Mutating a minibinder against the Metschnikowia homeodomain transcription factor HD2

The starting design is a helical, 93-residue minibinder directed at HD2 from Metschnikowia, or possibly one domain of that protein. Every structure and effect described here is predicted, and none rests on a binding measurement.

Target sequence: MTKPGRSVATDPGLYTYRDLLLATQLLHTLGLITPEQVKSSDRLDELAEEWFTHKSTLLSRRQNQFPLEIAPTGQQLLKLYENMLEDYVPCATTTDLANRFYFLRVGELESRIAEYKTEFHTLLESTD

Starting binder sequence: KKKKKKSIEEIIEILRQILNPSLVFDVFEYLVLNDGNLSDITDEEEEILFEQAFPFIFDMFLDFFDDEGFDVDDDEVIELFEEVFAEIFEEIR

Folding the sequences together gives this model.
Amino acid sequence: MTKPGRSVATDPGLYTYRDLLLATQLLHTLGLITPEQVKSSDRLDELAEEWFTHKSTLLSRRQNQFPLEIAPTGQQLLKLYENMLEDYVPCATTTDLANRFYFLRVGELESRIAEYKTEFHTLLESTD
Amino acid sequence: KKKKKKSIEEIIEILRQILNPSLVFDVFEYLVLNDGNLSDITDEEEEILFEQAFPFIFDMFLDFFDDEGFDVDDDEVIELFEEVFAEIFEEIR
Repeated sequence: MTKPGRSVATDPGLYTYRDLLLATQLLHTLGLITPEQVKSSDRLDELAEEWFTHKSTLLSRRQNQFPLEIAPTGQQLLKLYENMLEDYVPCATTTDLANRFYFLRVGELESRIAEYKTEFHTLLESTD
Repeated sequence: KKKKKKSIEEIIEILRQILNPSLVFDVFEYLVLNDGNLSDITDEEEEILFEQAFPFIFDMFLDFFDDEGFDVDDDEVIELFEEVFAEIFEEIR
């Protein structure tokens, strides 16, 4: 479910932290660090295609965890980025967003790994 | 402790229930994030990092192997675990 005034493509809440991390890392690699740099770039269509076809994103798409069936446009990517800044205060740069998503995703994975261990112990006790 | 020692076949069946594509992928992603950036991964780096997933997963369950009386250094135990891991890996490729 998207927030009011947002499309599916531009709502950060519809993406995994892995996918948002990748998008911000790709922006960072191009040197697009400030919101003004991102907005003024003429490479956003290219980067949106790279994001959509990246191995990490393809994994999300196979798992039905990616909301789009076609690559977003550069303008959709820009709006997604601006919405990330709105949703993740006090992040102000691409670097801030990438760091935020990194720690969020690591935390999720650590929690799931702990849950796998617990499930294993539970199965052992039930098959005793 | 009253339970009967499980056979190797029973252990393998339990492992097949727990070791699924979600677990393997979550561990792989965790290793990638701790070692580098998602944007930098090449096919060569993916292969190397995936090789690290097996010892990490094996260590997750190390206490279980000790509790059931398996020698964690036993080549047969290690080989059986590797076989199950390889089957799951092929499934998720």

The binder lays its second helix along the target's helical stretch from Tyr102 to Tyr116, mixing hydrophobic packing with salt bridges to target arginines. Its first and third helices gather around the target's Phe120, Leu123 and Leu124. The loop after its second helix reaches another patch, including the target's Leu21, Gln25 and Lys55. Each mutant is made from, and compared with, the best design so far.

1. Bearing L23E+L38A, the binder is predicted to bind the target far less strongly. Binder Leu23 normally packs against the target's Tyr116, and binder Leu38 against its Arg18 and Leu21. The mutant has no reliable pose. Putting a charge beside an aromatic ring and shortening a hydrophobic side chain could each be costly, but their effects cannot be separated.

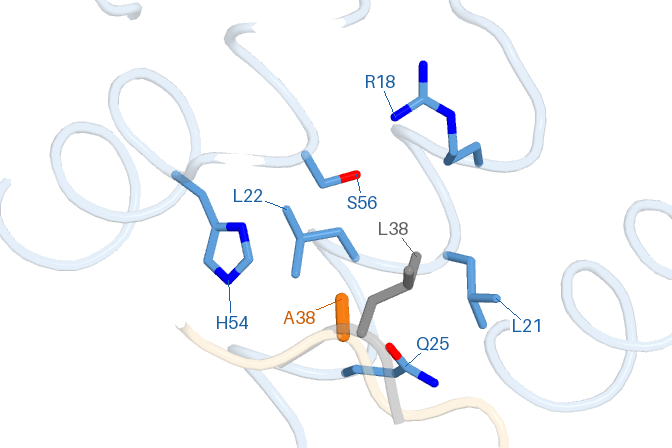
L38A near the target's Arg18, Leu21 and Gln25, with the old side chain gray, the new one orange and target residues blue. The close-ups each come from a single predicted structure, whose polar contacts are dashed; the text follows the consensus of the predictions, so the two can differ.

2. It seems from the prediction that L33W+E46Q binds much less strongly than the best design so far. Binder Leu33 fits against the target's Tyr102, Arg105 and Val106, where tryptophan may be too bulky. Neutral glutamine also cannot keep binder Glu46's salt bridge to target Lys55. With no trustworthy placement of the mutant, both explanations remain inferences.

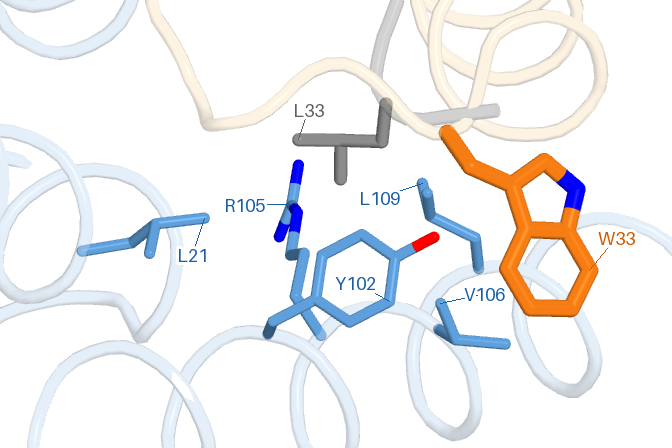
L33W beside the target's Tyr102, Arg105 and Val106.

3. Within the binder, S22G+E46W+F61R greatly decreases predicted affinity. The new Gly22 keeps the backbone hydrogen bond to target Tyr116, but Trp46 merely packs on target Lys55 where there was a salt bridge. Binder Arg61 still meets target Phe120 and hydrogen-bonds to the Tyr116 backbone, though it brings charge into a hydrophobic cluster. Binder Leu33 also loses its backbone hydrogen bond to target Tyr102.

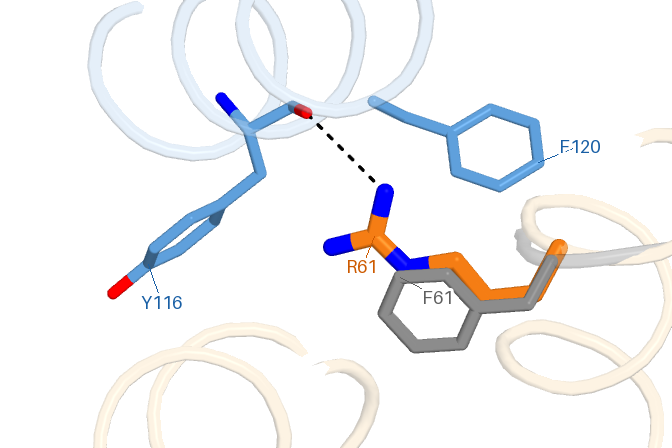
F61R near the target's Tyr116 and Phe120, with the old binder laid onto the new pose.

4. If D26F+L33I is engineered into this binder, the target is expected to find it a far looser partner. Binder Asp26 forms a salt bridge with target Arg112 and a hydrogen bond with target Tyr116, and phenylalanine can supply neither. Isoleucine keeps position 33 hydrophobic but branches nearer the backbone, which may spoil the fit. No dependable complex emerges to test either idea.

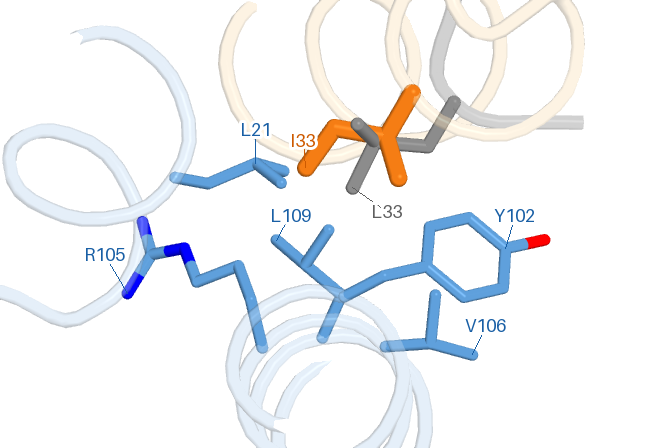
L33I among the target's Tyr102, Arg105, Val106 and Leu109.

5. Predicted binding under D26K+N37R+F61V is severely impaired. The model cannot place this mutant with confidence, so the old contacts are the only guide. Lysine at binder position 26 would face the like charge of target Arg112. Arginine could disturb binder Asn37's hydrogen bond to target Gln25, and valine offers less surface to target Phe120.

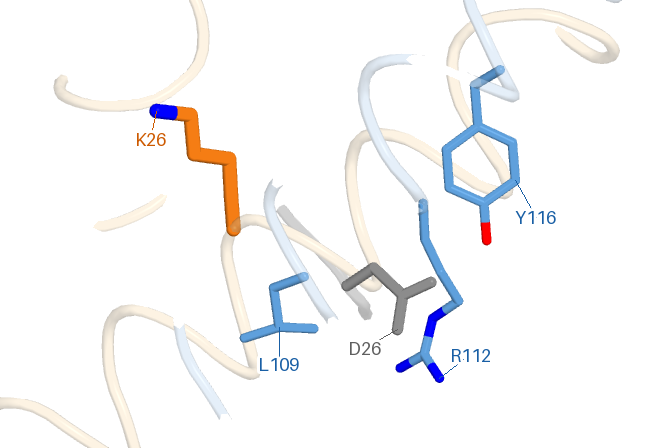
D26K near the target's Leu109, Arg112 and Tyr116, with the mutant laid onto the earlier design's pose.

6. Bearing L15I+D43I, the binder has essentially unchanged predicted binding strength. Binder Ile15 no longer holds the leucine's contact with target Phe120, and Ile43 only grazes target Lys55, the aspartate's former salt-bridge partner. Both contacts therefore look dispensable in this setting. The starting design remains the best design so far.

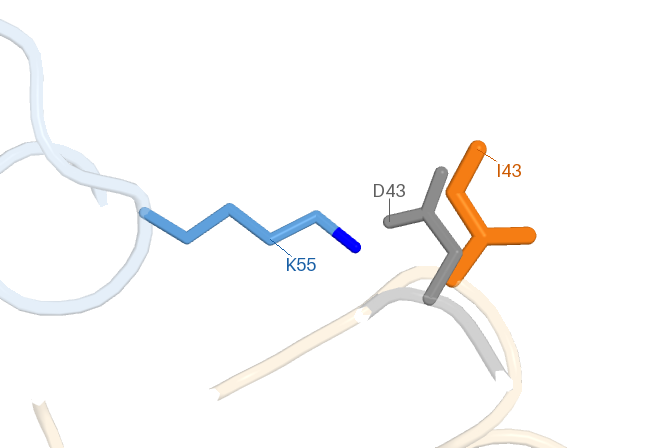
D43I next to the target's Lys55.

7. It appears that E29H+L33M binds far less strongly in the model than the best design so far. Binder Glu29 pairs with the target's Arg18 and Arg105, a role that mostly neutral histidine is poorly equipped to fill. Methionine at 33 is hydrophobic but more flexible than leucine. The mutant finds no convincing pose, and either mutation could be responsible.

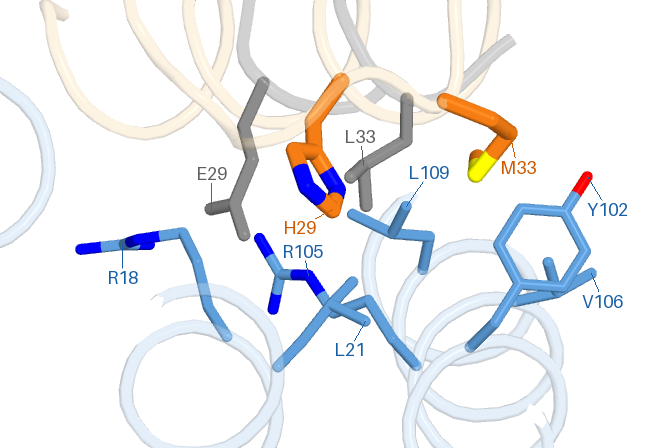
L33M and E29H near the target's Arg18, Tyr102, Arg105 and Leu109.

8. Within the binder, F64A+E82S greatly increases predicted affinity. Binder Phe64 packed on the target's Phe120 and Leu124, whereas alanine meets Phe120 and His121. More of the binder's third helix now engages: Phe65 packs on target Leu124, Asp67 packs on target His121, and Glu68 hydrogen-bonds to that histidine. Removing the ring may let the helix settle closer. Position 82 has no lasting target contact before or after, though its contribution cannot be excluded. Both mutations are carried forward.

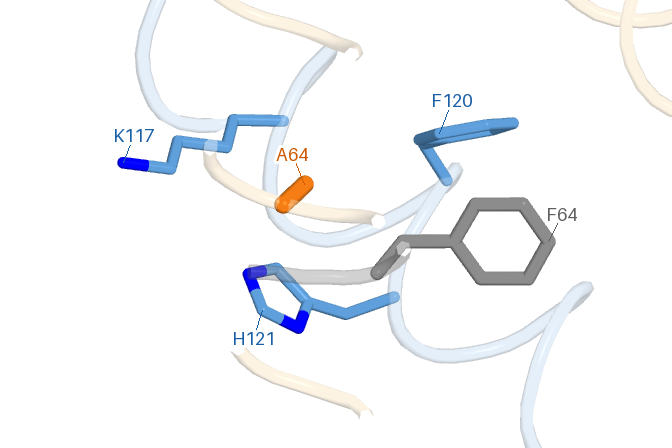
F64A near the target's Phe120 and His121, with the old binder laid onto the new pose.

9. If F61M+E68K is introduced, the target should find the binder an equally tight partner, by prediction. Binder Lys68 gives up the hydrogen bond to target His121 but turns a like-charge encounter with target Glu125 into a salt bridge. Meanwhile, binder Met61 only brushes target Phe120, and binder Lys6 loses hold of target Leu124. Gains and losses may cancel, and neither mutation is kept.

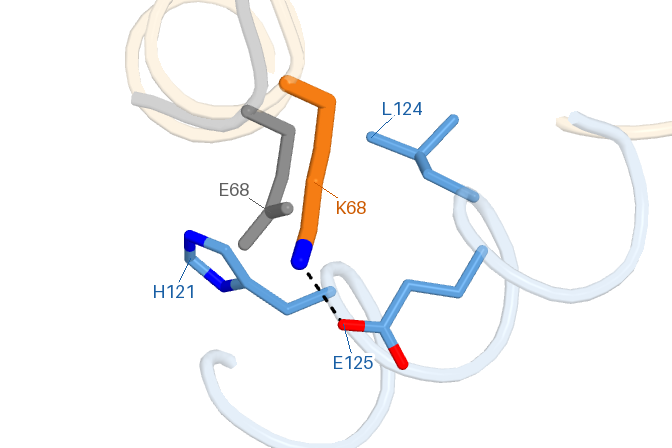
E68K beside the target's His121, Leu124 and Glu125.

10. Binding under D26Q+E29D is predicted to be badly impaired, although both substitutions look mild. Binder Gln26 packs on the target's Leu109 and Arg112, but the salt bridge to Arg112 and the hydrogen bond to Tyr116 are gone. Binder Asp29 retains the bridges to target Arg18 and Arg105 while losing packing on the latter. This points toward position 26, though the shorter acid at 29 may also matter.

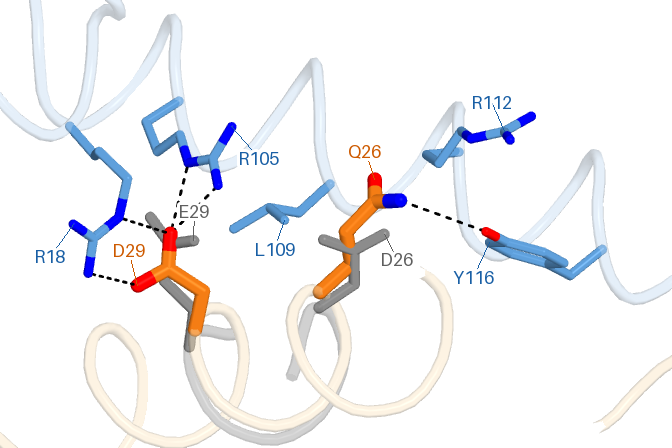
E29D and D26Q facing the target's Arg18, Arg105, Arg112 and Tyr116.

11. Bearing E29L+E68R, the binder is expected to bind far less strongly. No credible pose results. Leucine cannot reproduce binder Glu29's salt bridges to target Arg18 and Arg105. Since mutant 9 tolerated a positive charge at binder position 68, near target Glu125, losing the acid at 29 is the likelier cause.

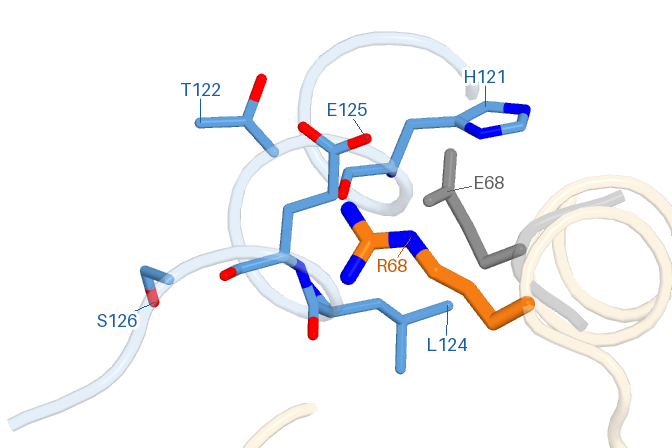
E68R near the target's His121, Leu124 and Glu125, with the mutant laid onto the earlier design's pose.

12. It seems that I18A+N34K+I78Y binds more strongly than the best design so far, as modelled. Binder Ala18 keeps contact with target Phe120 but gives up the isoleucine's packing on Glu119 and Leu123. Binder Ile14 gains packing on target Thr127, and binder Ser39 a backbone hydrogen bond to target His54. Position 34 still only skims target Tyr102, and position 78 has no stable target contact. A smaller residue at 18 may ease the fit, but the contacts do not single out a cause. All three mutations are carried forward.

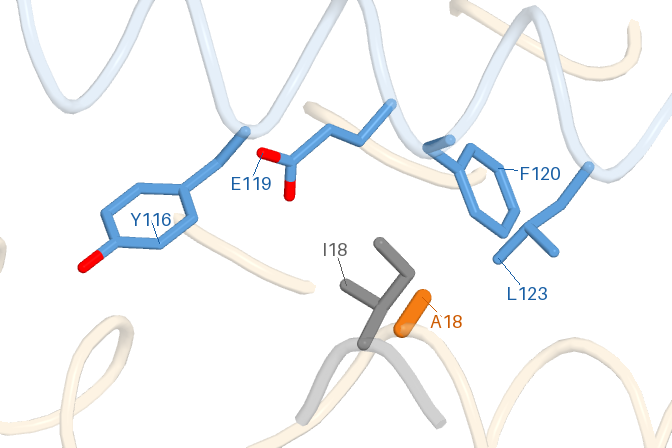
I18A beside the target's Glu119, Phe120 and Leu123.

13. Within the binder, L23A+F56L+F61E sharply decreases computed affinity, and the pose shifts. Binder Ala23 still packs on target Tyr116 but loses its backbone hydrogen bond there. Binder Glu61 no longer holds on to target Phe120, plausibly because a carboxylate suits that nonpolar surface poorly. Binder Leu56, like the phenylalanine before it, has only glancing contact around target Ile113.

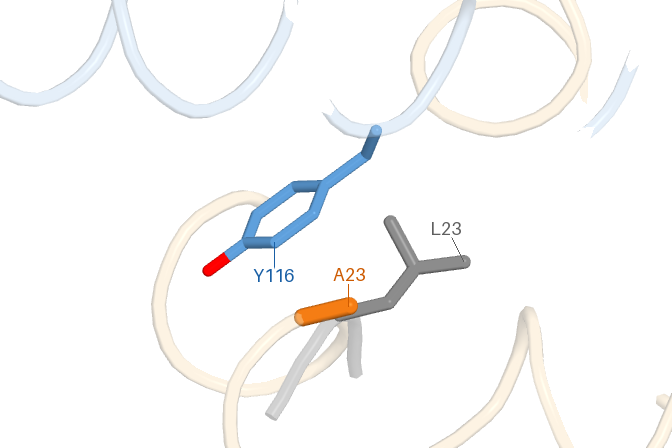
L23A next to the target's Tyr116.

14. If E10I+L38F+E68P is built into this binder, the target is predicted to find it a looser partner. Binder Ile10 packs more fully on target Thr127, while Phe38 keeps target Arg18 but exchanges Leu21 for Ser56. Binder Pro68 drops the contacts with the target's His121, Leu124 and Glu125, and proline may also distort the third helix. Binder Leu23's backbone hydrogen bond to target Tyr116 disappears too.

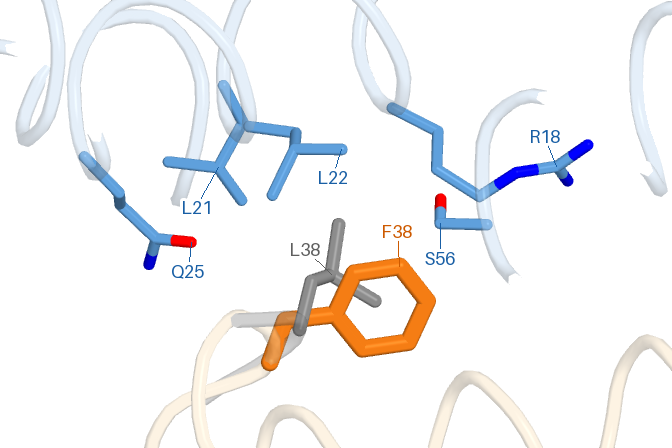
L38F among the target's Arg18, Leu21 and Ser56.

15. Predicted binding under S22D+F65L is preserved. Binder Asp22 loses the backbone hydrogen bond to target Tyr116, and Leu65 keeps target Leu124 while releasing Phe120. The binder's Leu19 and Leu23 take up packing on that ring as its Ile14 and Leu15 let go, suggesting that neighboring hydrophobic residues can substitute for one another here. Neither mutation is kept.

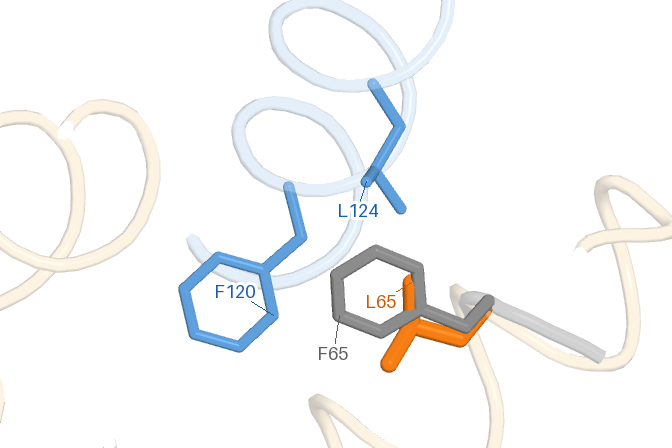
F65L beside the target's Phe120 and Leu124.

16. Bearing F61N+D67K, the binder is predicted to bind less strongly. Binder Asn61 still touches target Phe120, but a small polar amide is probably a poorer partner than an aromatic ring. Binder Lys67 loses the aspartate's packing on target His121. The binder's lysine-rich tail also rearranges around target Thr127 and Asp128, so the cause is uncertain.

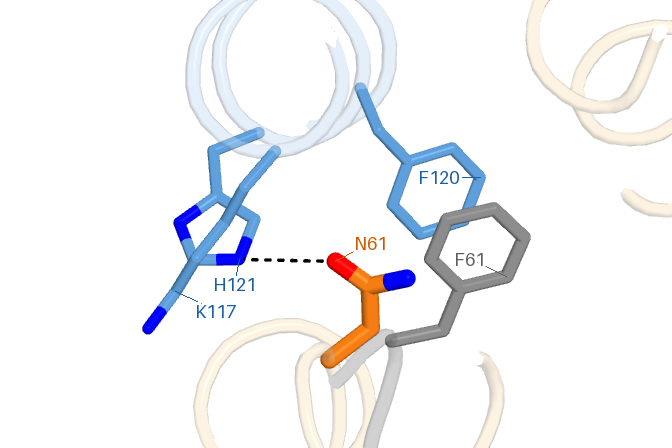
F61N near the target's Lys117, Phe120 and His121.

The best design overall is mutant 12, which carries I18A+N34K+F64A+I78Y+E82S. It has a confidently modelled interface and is predicted to bind far more strongly than the starting design.

Final binder sequence: KKKKKKSIEEIIEILRQALNPSLVFDVFEYLVLKDGNLSDITDEEEEILFEQAFPFIFDMFLDAFDDEGFDVDDDEVYELFSEVFAEIFEEIR

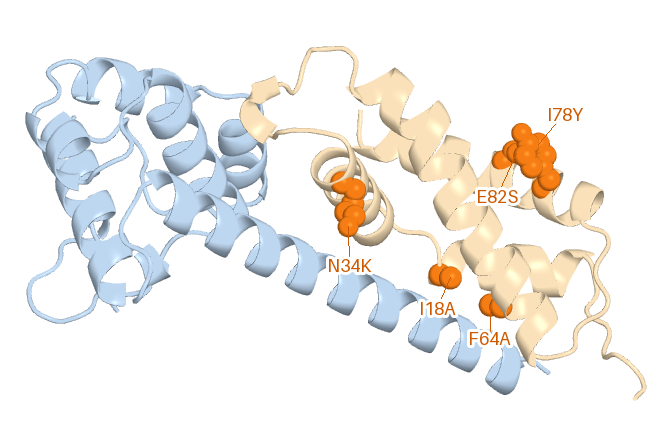
The final complex, with the target pale blue, the binder pale orange and side chains that differ from the start as orange spheres.

What the predictions favor for this target begins with the binder's second helix. Keep Asp26 facing the target's Arg112 and Tyr116, and Glu29 facing its Arg18 and Arg105. Keep leucine at binder position 23 against target Tyr116, at 33 against Arg105 and Val106, and at 38 against Arg18 and Leu21. Every mutant altering one of these positions fares worse, although each carries other mutations too. Binder Tyr30, which packs on the target's Leu109 and Ile113 and hydrogen-bonds to Glu110, is also central but untested.

Around the target's Phe120, the predictions favor hydrophobic coverage without crowding. Binder position 61 suits phenylalanine, with methionine tolerated. Alanines at 18 and 64 belong to the improved mutants, and the smaller residue at 64 may be what lets binder positions 65, 67 and 68 reach the target's His121 and Leu124. Binder positions 15, 22, 43 and 65 allow some variation, and 68 can take glutamate or lysine. The changes to avoid are removing the acids that face the target's arginines, reshaping those leucines, putting polar or charged side chains at 61, and placing proline at 68.